The target was a DUF2019 domain-containing protein from Bacteroidota, possibly a single domain of the full protein, and the binder was a nanobody (VHH).

Target sequence: MDTMMTKDNIKTKFLIEAIEWGKAIAVGDKKNVNKLHKKIQDLYTKAKELNHTNVFSELLSDPDENVRLWAATFTLKSFPDLAERTLEDLSKLTSITGLSAKTTLDLWRQGMLNLL

Starting nanobody sequence: ELQLVESGGGLVQAGGSLTVSCAASGRISDFFTMGWSRQAPGKERELVAVIARNGLINYADTVKGRFTISRDNAKNTLYLQMNSLKPEDTAMYYCAASRSVILGPDYWGQGTQVTVSG

A model of the two together, with the target as the first chain:
């Protein structure tokens, strides 16, 4: 099953999951927020195992702010300059995404390396 | 599995203060981030304050200077001290914890109601 997963499959599943995560956050659906959070993290782990993590850098300009937030976070190690710019732009939002992006960027700049 | 239970909510007059607490059934030092969110009726959930394991703290602009997040790892408790409360702060307040950088919770509690009158 894992060996059949392509970059395009990862990208498509990630888009669906990140968008639905954002909808669940907005309405406070904690069951779905938790479920989708785990799915997105598992997808990143699988992308690392298959050497497909550069797919996330292709999503830094997506129109959905939740897609941009997850994609930028997953891109920090590989393309830090691009990911940092994306997070900085997101941090100007007054939404949950904005504070999350600000926190992620601050932690990254202070040398919180490893958890990605 | 880890449970988070909020308490300390209630009715308070505008300009007043209130502290809400979040008791965890396990070690809160294991989480990368913890935070408080809130949701008023008919509104989307808002992330209010975040505290990271290394001590980094960020606040939403709407509460900065009035709210203080803190934690006590020995008691496995997260706090939100709310001063200069406004009617706009009326909401259900939720504690959350995450093992990842993004605070979309691995865990969150059932919430505690804060109502600011006047």
């Amino acid at each position: 099953m894992d060996t059949m997963m392509t970059k395009d499959n990862i990208k498509t599943k990630f888009l669906i999951e990140a968008i639905e995560w954002g909808k669940a956050i907005a309405v406070g659906d904690k069951k779905n927020v938790n479920k989708l959070h785990k799915k997105i993290q598992d997808l990143y782990t699988k992308a690392k195992e298959l050497n497909h993590t550069n797919v996330f850098s292709e999503l830094l300009s997506d129109p959905d702010e939740n897609v941009r937030l997850w994609a930028a976070t997953f891109t920090l190690k590989s393309f830090p300059d691009l990911a940092e710019r994306t997070l900085e732009d997101l941090s100007k939002l007054t939404s949950i995404t904005g504070l999350s992006a600000k926190t992620t960027l601050d932690l990254w700049r202070q040398g919180m390396l490893n958890l990605l | 599995e880890l449970q988070l239970v909020e308490s300390g909510g209630g009715l308070v007059q505008a300009g007043g203060s209130l502290t809400v607490s979040c008791a965890a059934s396990g070690r809160i030092s294991d989480f990368f981030t913890m935070g408080w969110s809130r949701q008023a009726p008919g509104k989307e959930r808002e992330l209010v304050a975040v505290i990271a394991r290394n001590g980094l703290i960020n606040y939403a602009d709407t509460v900065k200077g009035r709210f203080t997040i803190s934690r006590d790892n020995a008691k496995n408790t997260l706090y939100l001290q709310m001063n200069s409360l406004k009617p706009e702060d009326t909401a259900m307040y939720y504690c959350a914890a995450s093992r990842s950088v993004i605070l979309g919770p691995d865990y969150w509690g059932q919430g505690t109601q804060v109502t600011v009158s006047g």

The site was mostly helical. It included a hydrophobic cluster of target Trp21, Leu69, Trp70 and Thr73, and a stretch from Ile96 to Leu107 that mixed aliphatic and polar side chains. Residues are numbered sequentially along each chain, without an antibody numbering scheme. All structures and effects described here were computed rather than measured. Each mutant was built on, and compared with, the best design up to that point, called the parent sequence.

V50T placed a hydroxyl on binder Val50, a CDR2 residue that rested against target Leu99. There was reason to expect that V50T made binding weaker. Thr50 kept that contact and formed a hydrogen bond to target Thr103, which may not have repaid the cost of burying a polar group beside a leucine.

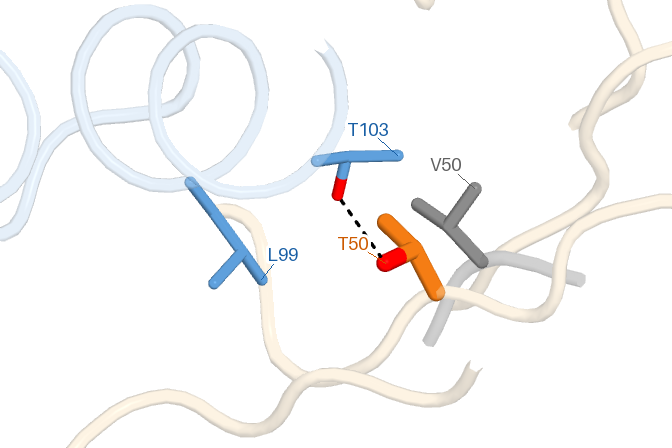
V50T with target Leu99 and Thr103, showing the old side chain in gray, the new one in orange and target residues in blue. The close-ups each come from a single predicted structure, whose polar contacts are dashed; a bond that most other predictions lack is treated as absent in the text.

I102L altered binder Ile102 in CDR3, which sat against target Trp21, Leu69, Trp70 and Thr73. In terms of predicted binding, it was neither a gain nor a loss. Leu102 reached only Leu69 and Trp70 of that cluster, suggesting that full coverage was not essential. The parent sequence was kept.

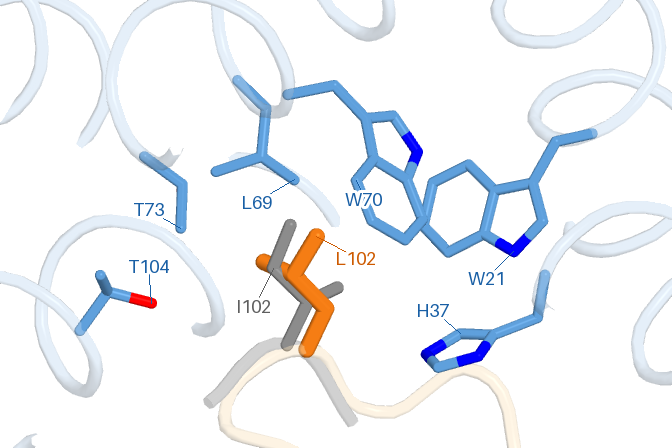
I102L with target Trp21, His37, Leu69, Trp70, Thr73 and Thr104.

D106T replaced binder Asp106 in CDR3, which only grazed target Asn34 and His37. In this mutant, the modelled interaction was strengthened, and D106T was carried forward. Thr106 made a backbone hydrogen bond to target Asn34, while framework Arg45 gained a backbone-to-backbone bond with target Ala26 and contact with Gly28. Removing the charge may have let the loop settle differently: in the new parent sequence, binder Leu103 occupied the hydrophobic cluster in place of Ile102.

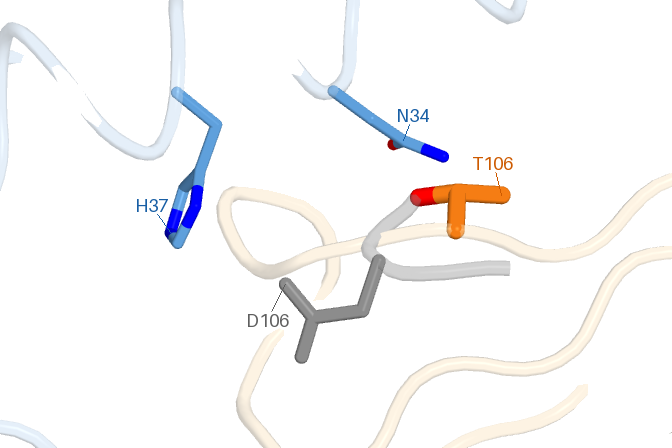
D106T with target Asn34 and His37.

N58R/I102M changed two binder loops. Asn58 in CDR2 lay against target Leu99 and Lys102 and hydrogen-bonded to target Thr103 and Asp106, while binder Ile102 touched target Ser100. The pair was expected to make binding much weaker. The complex could not be modelled reliably, so loss of the Asn58 bonds was only a possible cause, and the two substitutions could not be separated.

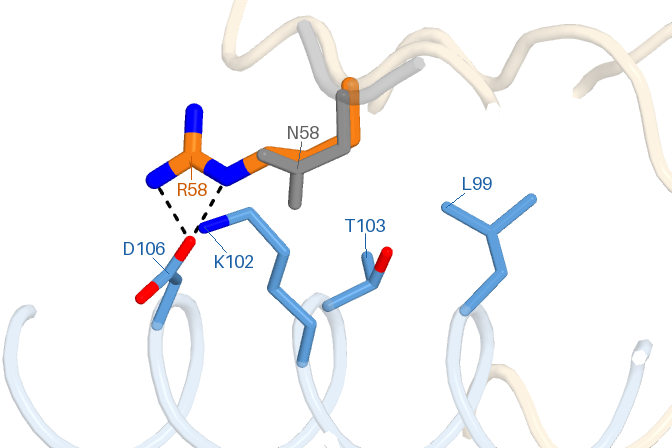
N58R with target Leu99, Lys102, Thr103 and Asp106.

L103F enlarged binder Leu103, which contacted the hydrophobic cluster and made a backbone hydrogen bond to target His37. For predicted binding, this was neither an advance nor a setback, and it was not retained. Phe103 only brushed target Trp21, Ile96 and Ser100, and framework Glu44 and Arg45 lost their contacts with target Ala26 and Gly28. Binder Thr106 gained packing against target Asn34, but the contacts did not readily explain why the losses were tolerated.

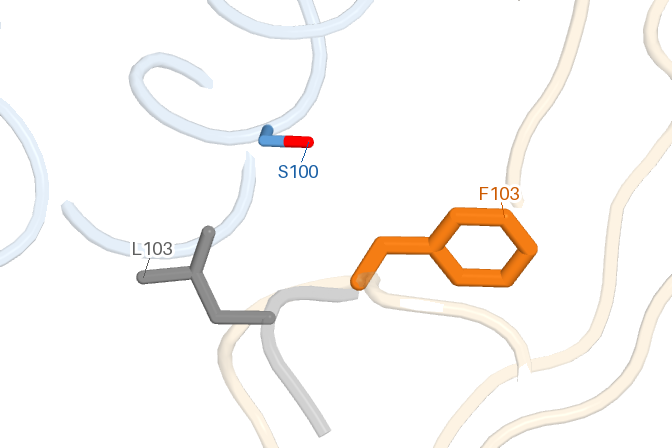
L103F with target Ser100, the old binder overlaid on the new pose.

N58K/Y59I replaced binder Asn58, the partner of target Thr103 and Asp106, and its neighbor Tyr59, which scarcely reached target Leu99. The predicted interaction was greatly weakened, and no reliable binding arrangement emerged. Lysine could in principle pair with target Asp106, but it cannot both donate and accept hydrogen bonds as an amide does, and target Lys102 might repel it.

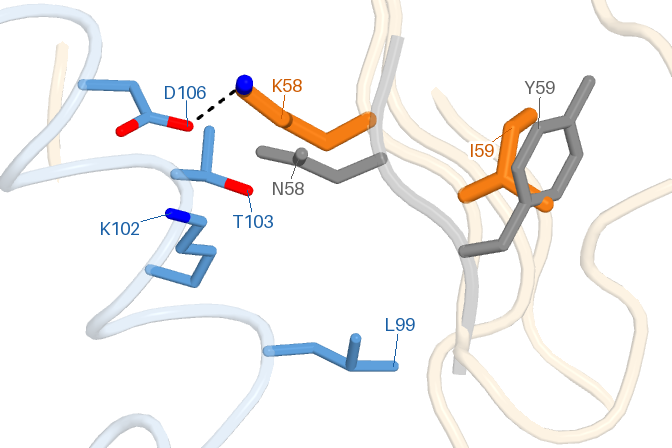
N58K/Y59I with target Leu99, Lys102, Thr103 and Asp106.

N58Y/P105S put an aromatic ring in place of the hydrogen-bonding binder Asn58 and removed CDR3 Pro105, which leaned on target His37. There was reason to expect far weaker binding. The nanobody's placement was again uncertain. Tyrosine may have been too bulky for the space, and serine may have loosened the loop.

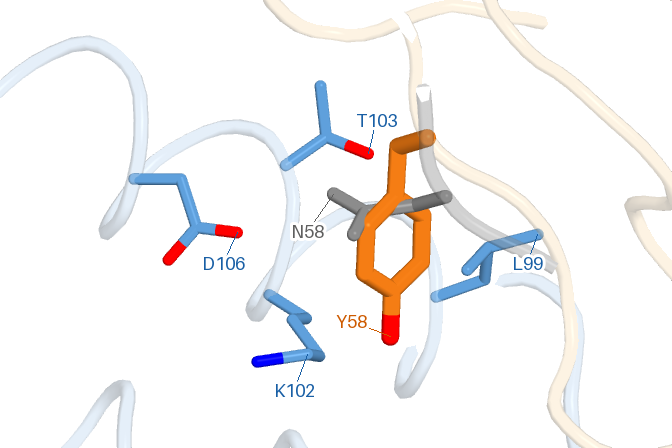
N58Y with target Leu99, Lys102, Thr103 and Asp106.

N58T/P105Q placed neutral polar residues at the same two binder positions, which faced target Thr103 and Asp106, and target His37, respectively. In terms of computed binding, it was a large step backward. Thr58 kept its packing and the bond to target Thr103 but lost the one to Asp106, and Gln105 only skimmed target Asn34 and His37. Threonine was probably too short to bridge both partners, although either substitution could have contributed.

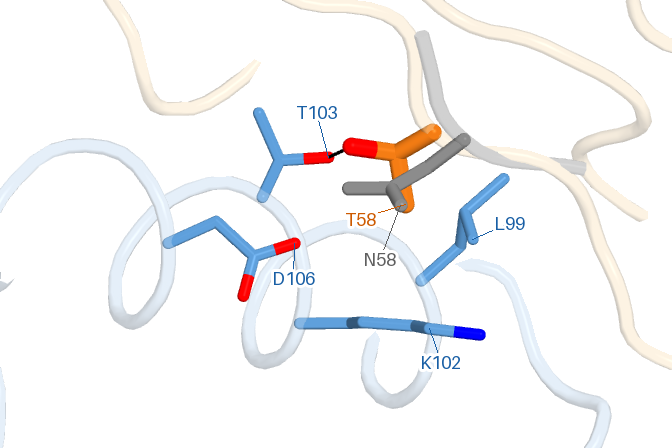
N58T with target Leu99, Lys102, Thr103 and Asp106.

N58R/P105A lengthened binder Asn58 opposite target Thr103 and Asp106 and trimmed Pro105 beside target His37. In this mutant, the modelled interaction was severely weakened. Arg58 formed a salt bridge with target Asp106 and touched Lys102 but lost Thr103 and Leu99, while Ala105 made little contact. The charge pair apparently did not make up for the fit lost at the two positions.

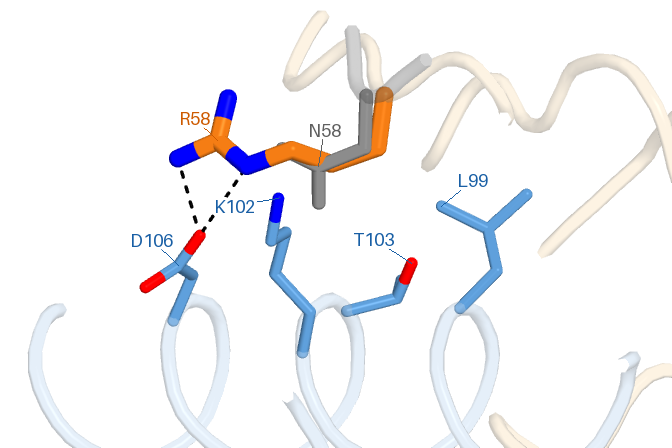
N58R with target Leu99, Lys102, Thr103 and Asp106.

P105L changed only the binder proline that lay against target His37. Binding was expected to be neither stronger nor weaker, and the parent sequence stood. Leu105 made glancing contact with target Ile25, Val33 and Asn34. Binder Val50 gained target Thr103, and the framework contacts with target Ala26 and Gly28 disappeared. Proline thus seemed dispensable, pointing to Asn58 as the likelier source of the losses in the double mutants.

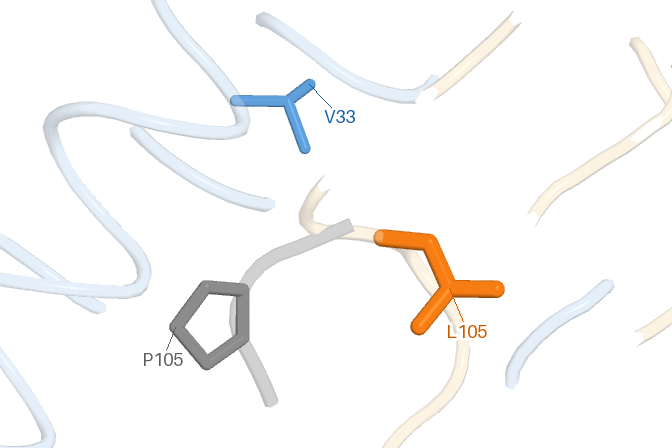
P105L with target Val33, the old binder overlaid on the new pose.

N54W replaced binder Asn54 in CDR2, which hydrogen-bonded to target Gln110 and touched Met112. In predicted binding, it was a step backward from the parent sequence. Trp54 stayed on target Met112 but lost the hydrogen bond, and the framework contacts with target Ala26 and Gly28 were also lost. Added hydrophobic bulk appeared to be a poor exchange for the polar contact.

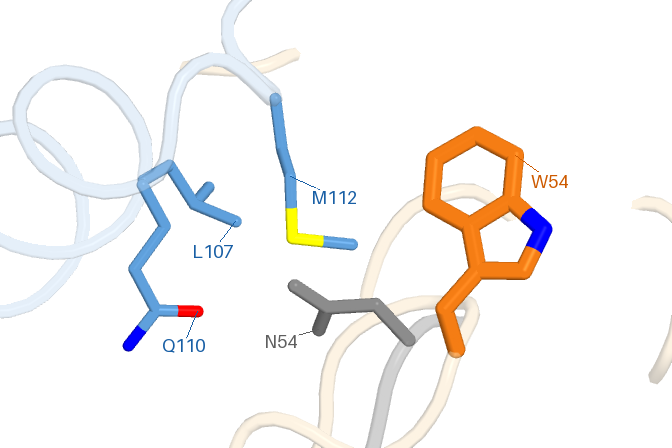
N54W with target Leu107, Gln110 and Met112.

N54L/L103E removed the binder amide that bonded to target Gln110 and put an acid in place of the leucine in the hydrophobic cluster. The computed interaction was greatly weakened. Leu54 retained only target Met112, and Glu103 left the cluster, scarcely reaching target Ser100. A carboxylate is costly to bury among nonpolar side chains, which probably compounded the loss of the hydrogen bond.

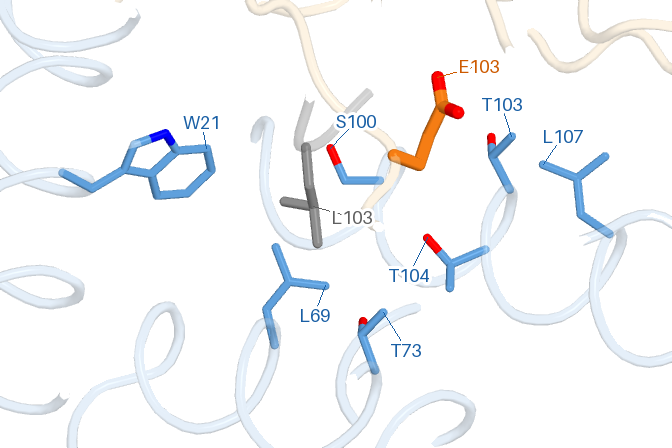
L103E with target Trp21, Leu69, Thr73, Ser100, Thr103, Thr104 and Leu107.

L103F/T106D enlarged binder Leu103 in the cluster and restored aspartate at binder Thr106, whose backbone bonded to target Asn34. There was reason to expect weaker binding. The backbone bond survived, and Phe103 only grazed target Trp21, Ser100 and Thr104. Because L103F alone had been neutral, the aspartate was the likely cause, implying that threonine's advantage went beyond that bond.

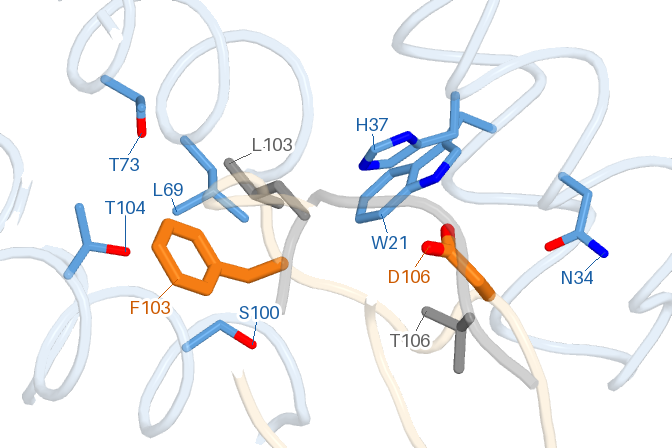
L103F/T106D with target Trp21, Asn34, His37, Leu69, Thr73, Ser100 and Thr104.

L56V shortened binder Leu56 in CDR2, which lay across target Asp106 and Leu107. In terms of modelled binding, it fell behind the parent sequence. Val56 touched the same residues, so the contacts offered no clear explanation, although the shorter, branched side chain may have fitted less closely.

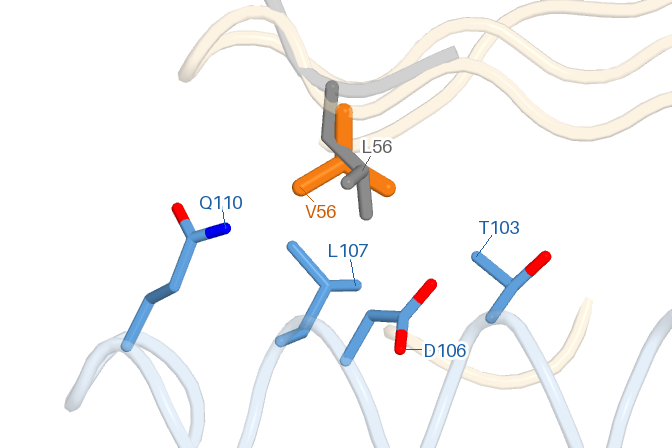
L56V with target Thr103, Asp106, Leu107 and Gln110.

F32L exchanged the ring of binder Phe32 in CDR1, which rested on target Leu107, for an aliphatic side chain. The predicted interaction was strengthened, and F32L joined the parent sequence. Leu32 kept the contact, while binder Ile102 gained a backbone hydrogen bond to target His37 and was again found in the hydrophobic cluster. The smaller residue may have given CDR3 room to reseat.

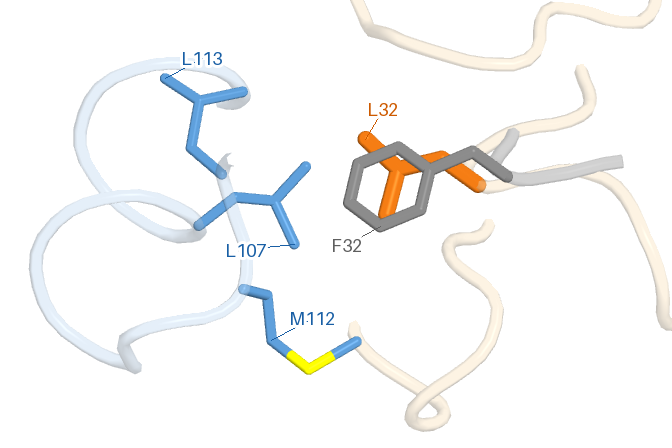
F32L with target Leu107, Met112 and Leu113.

S98H/I102N altered two CDR3 residues: Ser98, which had no consistent target contact, and Ile102, which covered the cluster and bonded through its backbone to target His37. The pair was expected to make binding stronger, and both substitutions were carried forward. Asn102 stayed against target Leu69 and Trp70 and hydrogen-bonded to target Thr73, Ser100 and Thr104, while binder Val101 took up a backbone bond to target His37. The amide probably satisfied hydroxyl groups bordering the cluster, which isoleucine could not do. His98 made no lasting contact, but an indirect contribution could not be excluded.

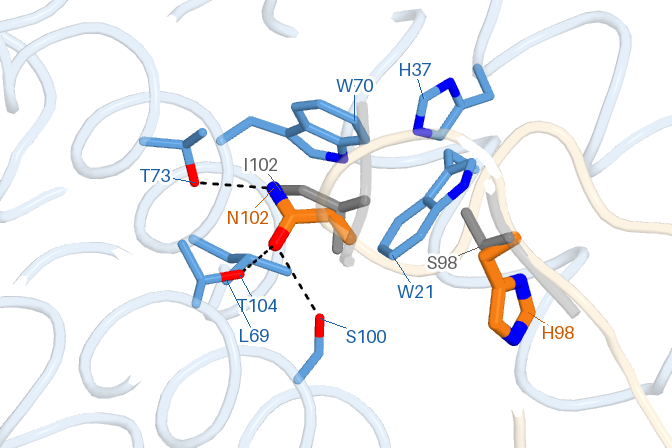
S98H/I102N with target Trp21, His37, Leu69, Trp70, Thr73, Ser100 and Thr104.

N54S/L103F shortened binder Asn54, the partner of target Gln110 and Met112, and enlarged binder Leu103, which now only brushed target Ile25, His37, Ile96 and Ser100. For predicted binding, this was a step backward. Ser54 kept both contacts. Phe103 settled against target Leu99, Ser100 and Thr103, and binder Val50 lost its contact with Leu99, suggesting that the ring disturbed existing packing.

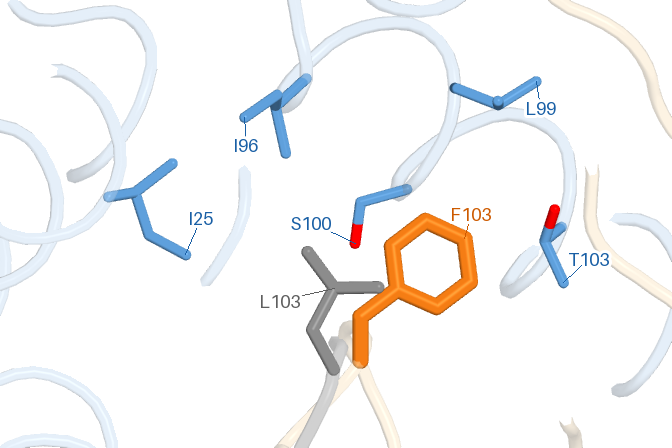
L103F with target Ile25, Ile96, Leu99, Ser100 and Thr103.

N54S alone changed the binder residue facing target Gln110 and Met112. In this mutant, the modelled interaction was preserved, and the parent sequence was kept. Ser54 maintained both contacts, although framework Trp108 lost target Val33. A small hydrogen-bonding residue seemed sufficient here, so the preceding loss probably arose from Phe103 in that background or from the combination.

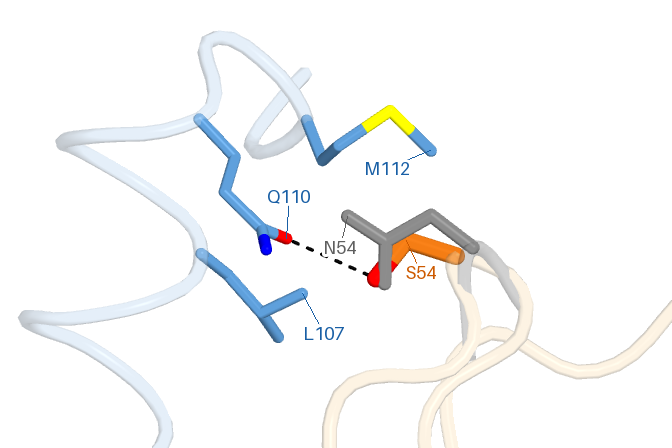
N54S with target Leu107, Gln110 and Met112.

The best design overall was F32L/S98H/I102N/D106T. It was predicted to bind far better than the starting nanobody, and its interface was modelled with confidence.

Final nanobody sequence: ELQLVESGGGLVQAGGSLTVSCAASGRISDFLTMGWSRQAPGKERELVAVIARNGLINYADTVKGRFTISRDNAKNTLYLQMNSLKPEDTAMYYCAAHRSVNLGPTYWGQGTQVTVSG

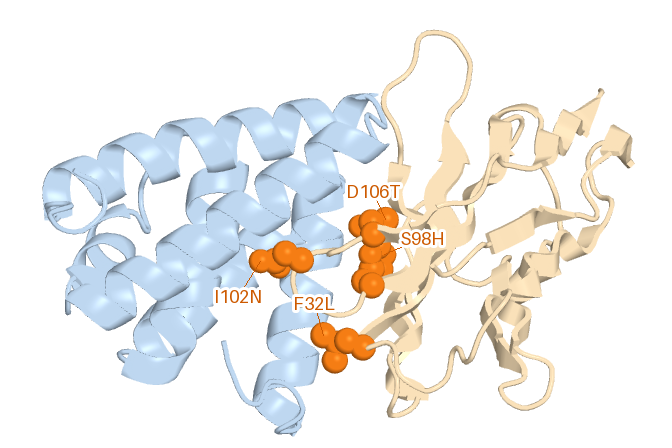
The final complex, with the target in pale blue, the binder in pale orange and the side chains that differ from the start as orange spheres.

Taken together, the predictions favored compact hydrophobic residues on the target's leucines and short, neutral polar residues opposite its hydrogen-bonding groups. In CDR1 and CDR2, they preferred Leu32 and Leu56 against target Leu107, Val50 against target Leu99, and asparagine or serine at binder position 54 for target Gln110. Binder Asn58, bridging target Thr103 and Asp106, appeared especially worth keeping: every mutant lacking it fared far worse, although it was never substituted alone.

In CDR3, the predictions favored Asn102, tested together with His98, at the hydroxyl-lined edge of the hydrophobic cluster, and threonine over aspartate at binder position 106. Backbone bonds to target Asn34 and His37 accompanied these choices, and framework Glu44, Arg45, Leu47 and Trp108 supplied further contacts that were not varied. The predictions argued against a hydroxyl at binder position 50, large nonpolar residues at 54, valine at 56 and, less certainly, an acid at 103. Phenylalanine at 103 was neutral at best.